# Redesigning a nanobody against a ferredoxin

The target is a ferredoxin from Cellvibrionales: MIFHQVIELTKLANNKASVANLNGNEILVGVTNKGYFAVENNCPHQNKPLCGGRIRHGHISCPVHGMRFNLETGSPVGQLTNKSIKVYDARVNGDWLEVGELDE

The starting binder is a nanobody (VHH) of 116 residues: QVQLVESGGGLVRTGGSLRLSCAASGSDFSSFRVKWYRQAPGLQREWIATILGDGIIKYASSVEGRFTGSRENEETVYLYLNNLEPEDTAVYYCEVRENGRGLDYWGQGTQVTVSS

Backbone model:
Amino acid sequence: MIFHQVIELTKLANNKASVANLNGNEILVGVTNKGYFAVENNCPHQNKPLCGGRIRHGHISCPVHGMRFNLETGSPVGQLTNKSIKVYDARVNGDWLEVGELDE
Amino acid sequence: QVQLVESGGGLVRTGGSLRLSCAASGSDFSSFRVKWYRQAPGLQREWIATILGDGIIKYASSVEGRFTGSRENEETVYLYLNNLEPEDTAVYYCEVRENGRGLDYWGQGTQVTVSS
Repeated sequence: MIFHQVIELTKLANNKASVANLNGNEILVGVTNKGYFAVENNCPHQNKPLCGGRIRHGHISCPVHGMRFNLETGSPVGQLTNKSIKVYDARVNGDWLEVGELDE
Repeated sequence: QVQLVESGGGLVRTGGSLRLSCAASGSDFSSFRVKWYRQAPGLQREWIATILGDGIIKYASSVEGRFTGSRENEETVYLYLNNLEPEDTAVYYCEVRENGRGLDYWGQGTQVTVSS
């Protein structure tokens, strides 16, 4: 199980996504009332970035077409796509948010 | 404080089944990420399954098709072990990541022993 430091906790604001890098891949990280999240920065509908999307009730809306994804599971809401977004394992270690893979 | 208890282990013959449980108290468990691991004597701890939020479950290839996880309620997750083989003998642990603070919790483990 390998975790990488991606962002200091002081840079996170509630219900706001921050862009970070994980091994050369752009990810979105943040915190909601459901906890910390880390997801890929990509909406599968047209492969557009998710950054800038609104976060409400533990979901992020794609800024291009408004498709919503559960930040905890990556699951889409509605019937526009069957594709989920990739979700990472996020943990607190000291002053940092660390990110790893869910299948390790 | 979260209190975490694994249970349901025991001795079973090859081909048998067991149901393990991971019970957490003191917090809303439905928002917790749960991972199952196992550790056989002398081996490294092995990831078995991950249960996300509202029930999305991933399995290690070594157990896929034989093990099934489910979330029963806000505080309890089960792992059903079917078609058990002697190589499944291990102590089984659940790891829970607490909502809000991102803290990890481990239980004491539950022993599964599969005899020929």

The site combines target strand residues, including Tyr36 and Asp89 to Val92, with loops carrying Lys34, Glu72, Thr73 and Glu101 to Glu104. At the outset, binder Arg33, Lys35 and Arg97 form salt bridges with target Asp89. The binder's CDR2 lies by target Thr73 and Leu102, while framework Tyr37 and Trp47 meet the target's C-terminal end.

Numbering runs sequentially along each chain, without an antibody scheme. Each step changes the parent, meaning the best binder so far, and is judged against it. However plausible they look, all structures and binding effects here are computed predictions, never measurements.

## Step 1: glycine 100 to leucine

Gly100 in CDR3 only grazes target Lys34, Gly35 and Tyr36. With leucine here, predicted affinity is higher, and the variant becomes the parent.

Leu100 rests against target Lys34, and binder Asp54 gains a hydrogen bond to target Thr73. Lysine has a long hydrocarbon stem beneath its charge, and covering that stem probably explains the gain.

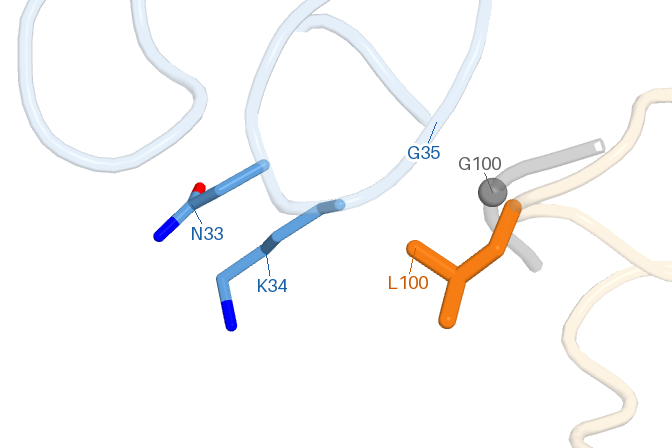
Glycine 100 to leucine beside target Asn33, Lys34 and Gly35, with the old side chain gray, the new one orange and target residues blue. The close-ups each come from a single predicted structure, whose polar contacts are dashed; a bond that most other predictions lack is treated as absent in the text.

## Step 2: lysine 58 to arginine

In this parent, Lys58 of CDR2 merely brushes target Leu102. The arginine variant is a better predicted binder and is carried forward.

Arg58 lies against target Asp103 and forms a salt bridge, a pairing lysine made in the starting model. Its longer reach and broad charged group may hold that pairing more steadily. Elsewhere, binder Lys35 gains a hydrogen bond to the backbone of target Leu102, while binder Asp54 loses its hold on target Thr73.

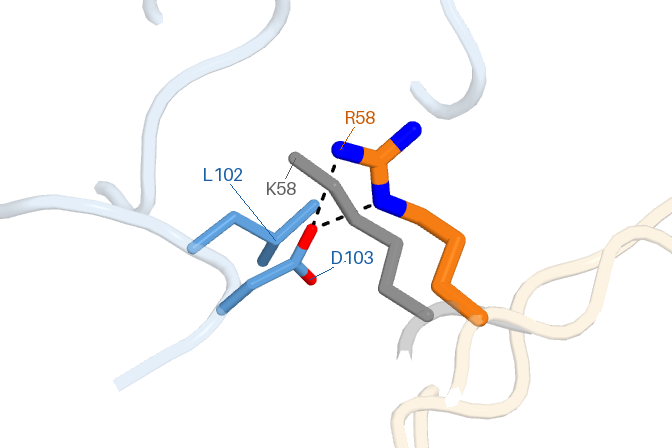
Lysine 58 to arginine, with target Leu102 and Asp103.

## Step 3: asparagine 99 to leucine, arginine 101 to threonine

Both CDR3 residues make only faint contact, Asn99 with target Lys34 through Tyr36, and Arg101 with target Tyr36 and Val92. Together the changes give higher predicted affinity, and both are kept.

Leu99 leans on target Glu72, and its backbone hydrogen-bonds to that of target Tyr36. Thr101 stays peripheral. The new contacts point toward position 99, but neither change is tested alone.

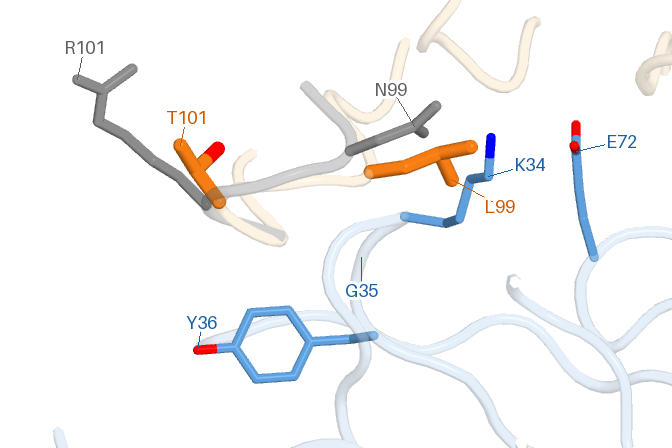
Asparagine 99 to leucine and arginine 101 to threonine, near target Lys34, Gly35, Tyr36 and Glu72.

## Step 4: leucine 52 to phenylalanine, glycine 53 to threonine, isoleucine 56 to serine

In CDR2, Leu52 contacts target Thr73 and Leu102, the backbone of Gly53 hydrogen-bonds to target Glu72, and Ile56 sits against target Thr73. The result is a better predicted binder, which takes over as parent.

Phe52 spans target Glu72, Thr73 and Leu102. Thr53 keeps the backbone bond and adds a side-chain hydrogen bond to Glu72, while Ser56 nearly lets go of Thr73. A closer fit around Glu72 plausibly outweighs the loss of hydrogen bonds from binder Lys35 and Thr50 to the target backbone, though the credit cannot be divided.

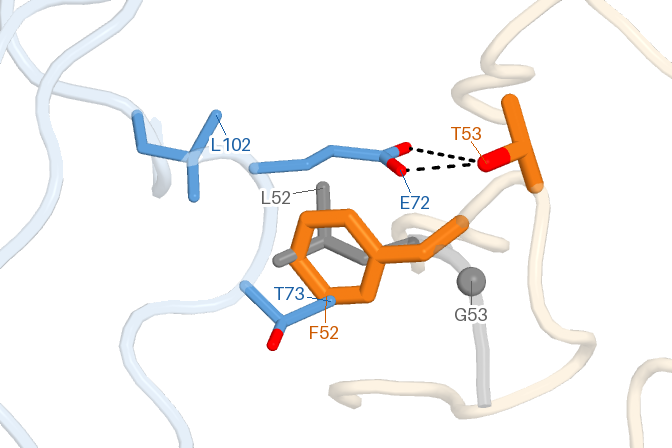
Leucine 52 to phenylalanine and glycine 53 to threonine, with target Glu72, Thr73 and Leu102.

## Step 5: threonine 101 to methionine

Thr101 has only glancing contact with target Tyr36 and Val92. Predicted affinity is lower with methionine, so the parent stands.

Met101 is just as loosely engaged, and the contacts do not explain the drop.

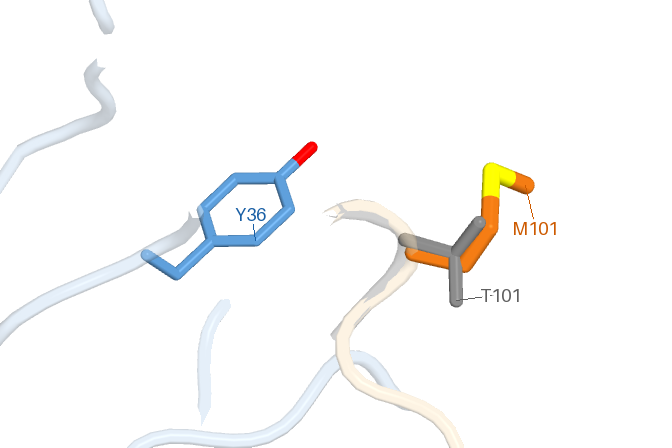
Threonine 101 to methionine beside target Tyr36.

## Step 6: phenylalanine 52 to lysine, leucine 99 to serine, threonine 101 to methionine

Phe52 covers target Glu72, Thr73 and Leu102, Leu99 engages target Tyr36 and Glu72, and Thr101 sits at the margin. This combination is a much poorer predicted binder and is dropped.

The complex cannot be modelled reliably, so there are no new contacts to read. Met101 is already unfavorable alone, and removing two hydrophobic side chains from the interface may add to the damage.

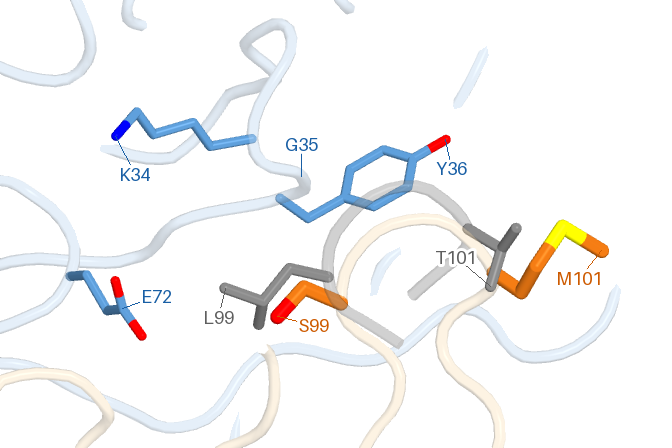
Leucine 99 to serine and threonine 101 to methionine, with target Lys34, Gly35, Tyr36 and Glu72.

## Step 7: serine 56 to lysine, leucine 99 to phenylalanine, glycine 102 to leucine

Ser56 skims target Thr73, while Leu99 and Gly102 form backbone hydrogen bonds with target Tyr36 and Val92, respectively. Predicted affinity is far lower, and none of the changes is kept.

Each new side chain finds a partner: Lys56 meets target Thr73, Phe99 meets target Lys34 and Gly35, and Leu102 meets target Tyr36 and Val92. Yet the backbone bonds vanish, as do the contacts of binder Leu100 with target Lys34 and binder Trp106 with target Met1. The added bulk may push CDR3 out of alignment.

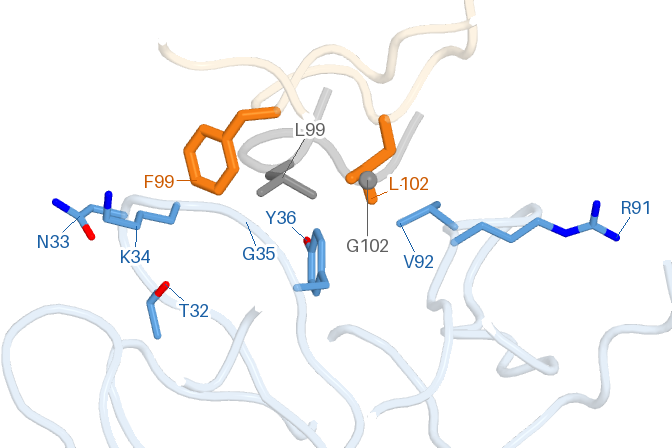
Leucine 99 to phenylalanine and glycine 102 to leucine, near target Lys34, Gly35, Tyr36 and Val92.

## Step 8: arginine 97 to valine

Arg97 in CDR3 forms a salt bridge with target Asp89, hydrogen-bonds to the backbone of target Ala90 and lies along target Arg91. Valine makes a poorer predicted binder, so arginine stays.

Val97 scarcely reaches Ala90. Being short and nonpolar, it can replace neither polar interaction, which likely accounts for the loss.

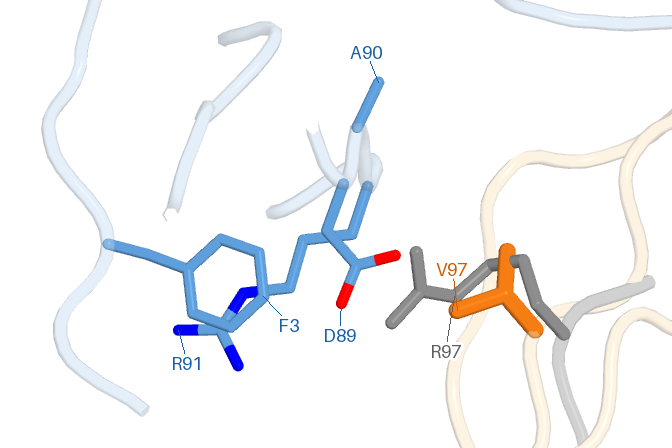
Arginine 97 to valine, with target Phe3, Asp89, Ala90 and Arg91.

## Step 9: arginine 33 to isoleucine

Arg33 in CDR1 pairs with target Asp89 through a salt bridge. With isoleucine, predicted affinity is much lower, and the change is discarded.

Ile33 touches target Glu72 instead. A hydrocarbon side chain between acidic residues offers no countercharge, so this contact is probably a poor trade for the bridge.

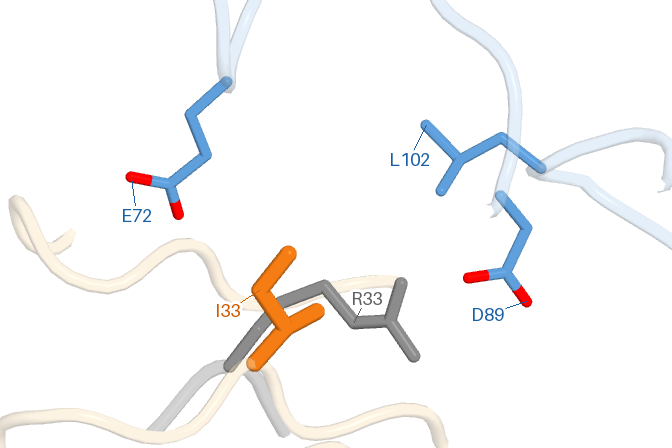
Arginine 33 to isoleucine among target Glu72, Asp89 and Leu102.

## Step 10: arginine 97 to lysine

The parent's Arg97 engages target Asp89, Ala90 and Arg91. Lysine leaves predicted affinity about the same, and the parent is retained.

Lys97 preserves the salt bridge and the bond to the Ala90 backbone, but gives up the Arg91 contact. Set beside valine, this suggests that a long, positive side chain is what matters here.

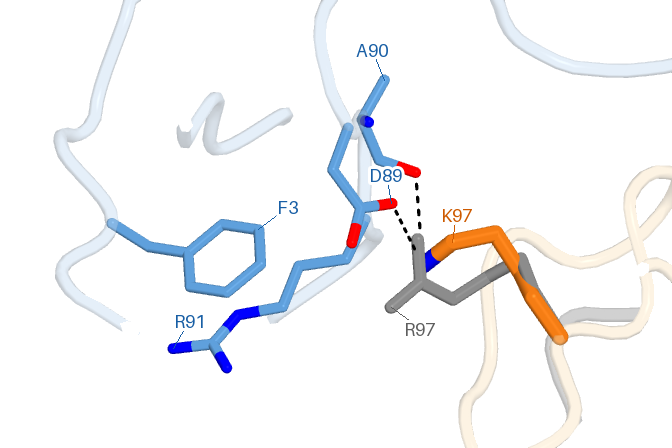
Arginine 97 to lysine, with target Phe3, Asp89, Ala90 and Arg91.

## Step 11: arginine 33 to tryptophan, phenylalanine 52 to glutamine

Arg33 bridges to target Asp89, and Phe52 lies over target Glu72, Thr73 and Leu102. The double variant is a far poorer predicted binder and is set aside.

Trp33 hydrogen-bonds to target Glu72 and spreads across target Val87, Asp89 and Leu102. Gln52 bonds to the Glu72 backbone and touches Thr73, but leaves Leu102. These contacts apparently cannot make up for the missing charge and phenyl ring, whose separate costs are unknown.

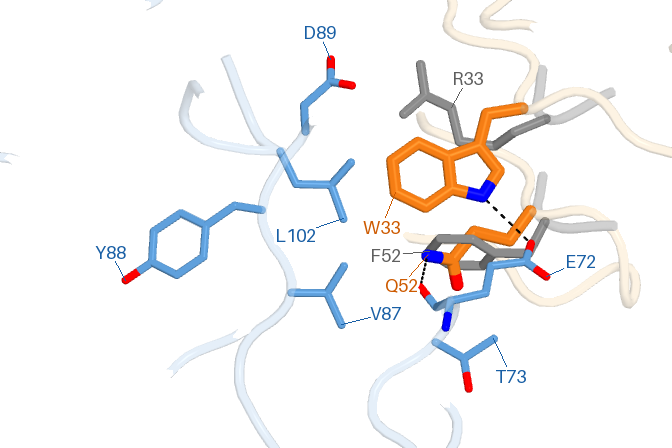
Arginine 33 to tryptophan and phenylalanine 52 to glutamine, with target Glu72, Thr73, Val87, Asp89 and Leu102.

## Step 12: phenylalanine 52 to tryptophan, aspartate 54 to proline

Phe52 sits on target Glu72, Thr73 and Leu102, whereas Asp54 only brushes target Asn70, Glu72 and Thr73. Predicted affinity is far lower for this pair, leaving the parent in place.

No dependable binding geometry emerges. Tryptophan might crowd the site, or proline might distort the CDR2 turn, but the step cannot distinguish the two.

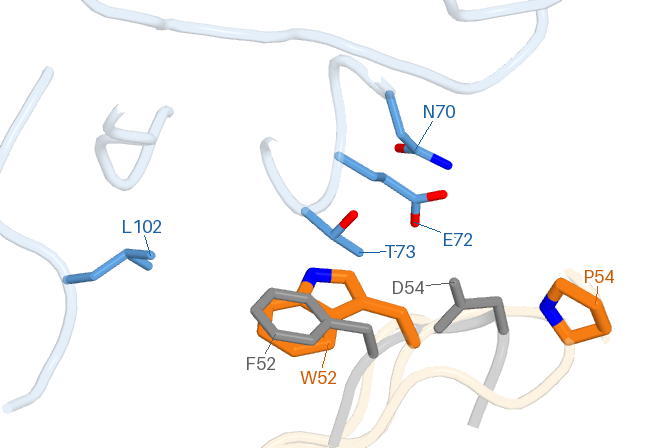
Phenylalanine 52 to tryptophan and aspartate 54 to proline, near target Asn70, Glu72, Thr73 and Leu102.

## Step 13: serine 31 to phenylalanine, isoleucine 57 to threonine, glutamate 98 to aspartate

These residues, in CDR1, CDR2 and CDR3 respectively, have no lasting contact with the target. The variant is a better predicted binder and becomes the parent, with all three changes.

Phe31 now rests on target Lys34, while Thr57 and Asp98 remain clear of the target. Further cover for the lysine stem is a reasonable explanation, although the other changes could act through loop shape.

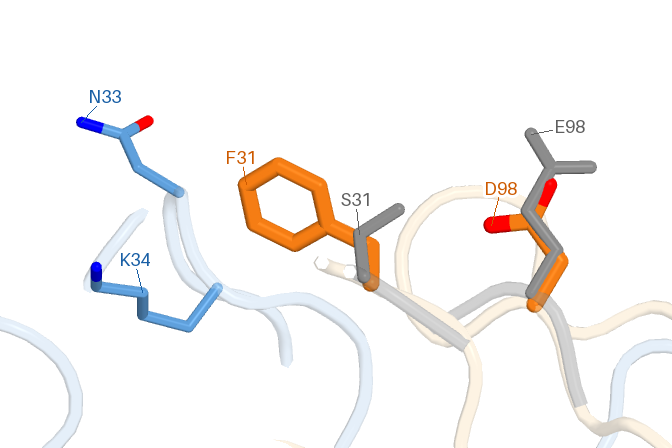
Serine 31 to phenylalanine and glutamate 98 to aspartate, with target Asn33 and Lys34.

## Step 14: arginine 33 to tyrosine

Arg33 still makes its salt bridge to target Asp89. Tyrosine gives a much poorer predicted binder and is not adopted.

Tyr33 hydrogen-bonds to Asp89 and contacts target Glu72 and Leu102, while binder Phe31 slips off target Lys34. As with isoleucine and tryptophan, the positive charge is gone, and a neutral hydrogen bond seems unable to replace it.

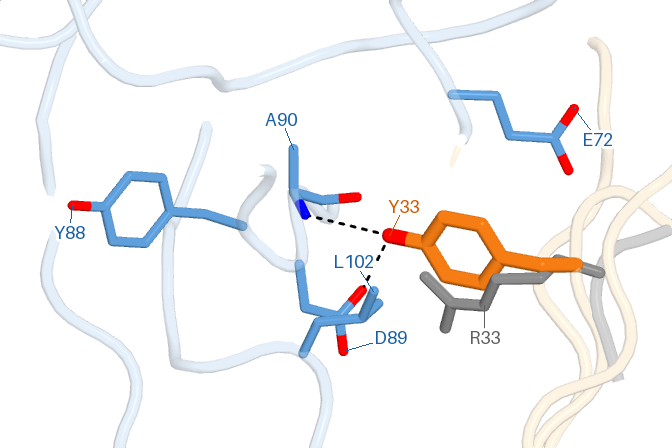
Arginine 33 to tyrosine among target Glu72, Asp89 and Leu102.

## Step 15: glycine 102 to proline

The backbone of Gly102 hydrogen-bonds to that of target Val92. Proline brings lower predicted affinity, so glycine remains.

Pro102 presses against target Tyr36, Arg91 and Val92, but the bond disappears. Binder Phe31 also leaves target Lys34, and binder Arg97 leaves target Arg91. Proline lacks a backbone NH, and since the leucine variant in step 7 also loses this bond, a side chain here may obstruct the close approach.

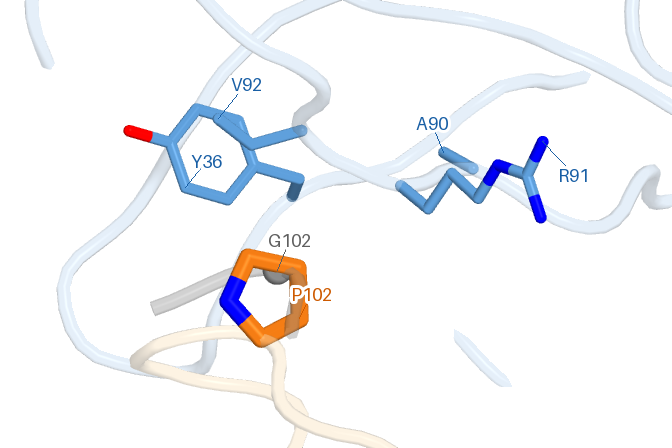
Glycine 102 to proline, with target Tyr36, Ala90, Arg91 and Val92.

## Step 16: aspartate 28 to asparagine, phenylalanine 32 to arginine, valine 34 to phenylalanine

None of these CDR1 residues consistently touches the target. Predicted affinity is essentially unchanged, and the parent is kept.

The replacements also stay out of the interface, which probably explains why they matter so little.

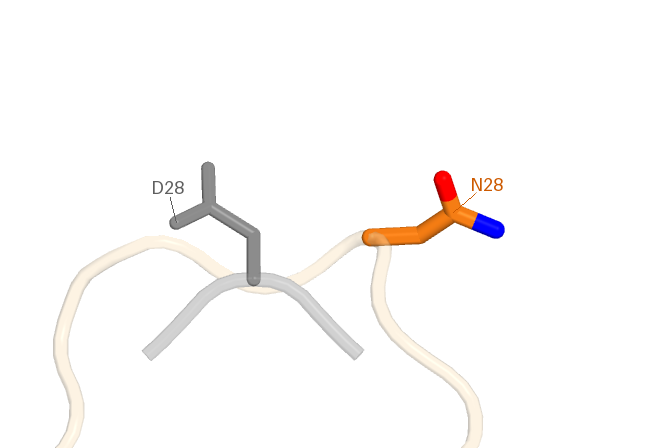
Aspartate 28 to asparagine, with the old binder overlaid on the new pose and no target residue near enough to draw.

## The resulting design

The best design overall comes from step 13 and also carries the changes from steps 1 through 4. Its predicted affinity is far higher than that of the starting nanobody, and its interface is modelled with confidence.

Its sequence is: QVQLVESGGGLVRTGGSLRLSCAASGSDFSFFRVKWYRQAPGLQREWIATIFTDGSTRYASSVEGRFTGSRENEETVYLYLNNLEPEDTAVYYCEVRDLLTGLDYWGQGTQVTVSS

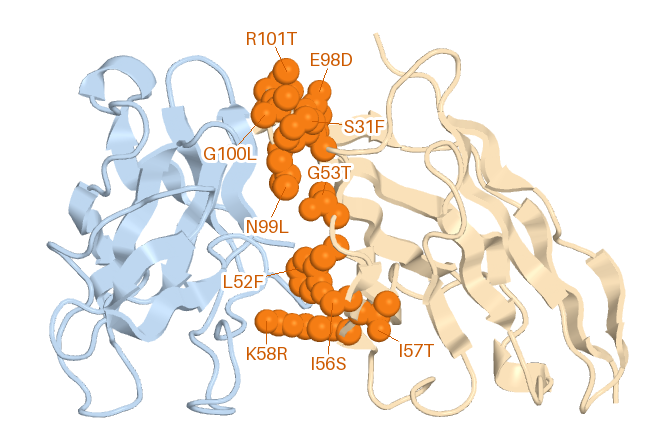
The whole final complex, with the target pale blue, the binder pale orange and side chains that differ from the start as orange spheres.

## What this target wants from a binder

The predictions favor positive charge facing target Asp89, supplied by binder Arg33, Lys35 and either arginine or lysine at 97. They also favor arginine at 58 opposite target Asp103. Binder Lys35, Tyr37 and Trp47 hold the target's C-terminal end, though they are never varied.

Around these charges, the favored designs place Phe52 over target Thr73 and Leu102, the hydroxyl of Thr53 at target Glu72, and hydrophobic Leu100 and Phe31 against target Lys34. Binder Leu99 and Gly102 accompany backbone pairing with target Tyr36 and Val92. Of these residues, only Leu100 is introduced on its own.

The predictions argue against neutral replacements at binder positions 33 and 97, methionine at 101, and CDR3 changes that break the backbone pairing. Replacing Phe52 also looks risky, although it is tried only alongside other changes. Extra surface contact is not favored when it costs a salt bridge or a backbone hydrogen bond in CDR3.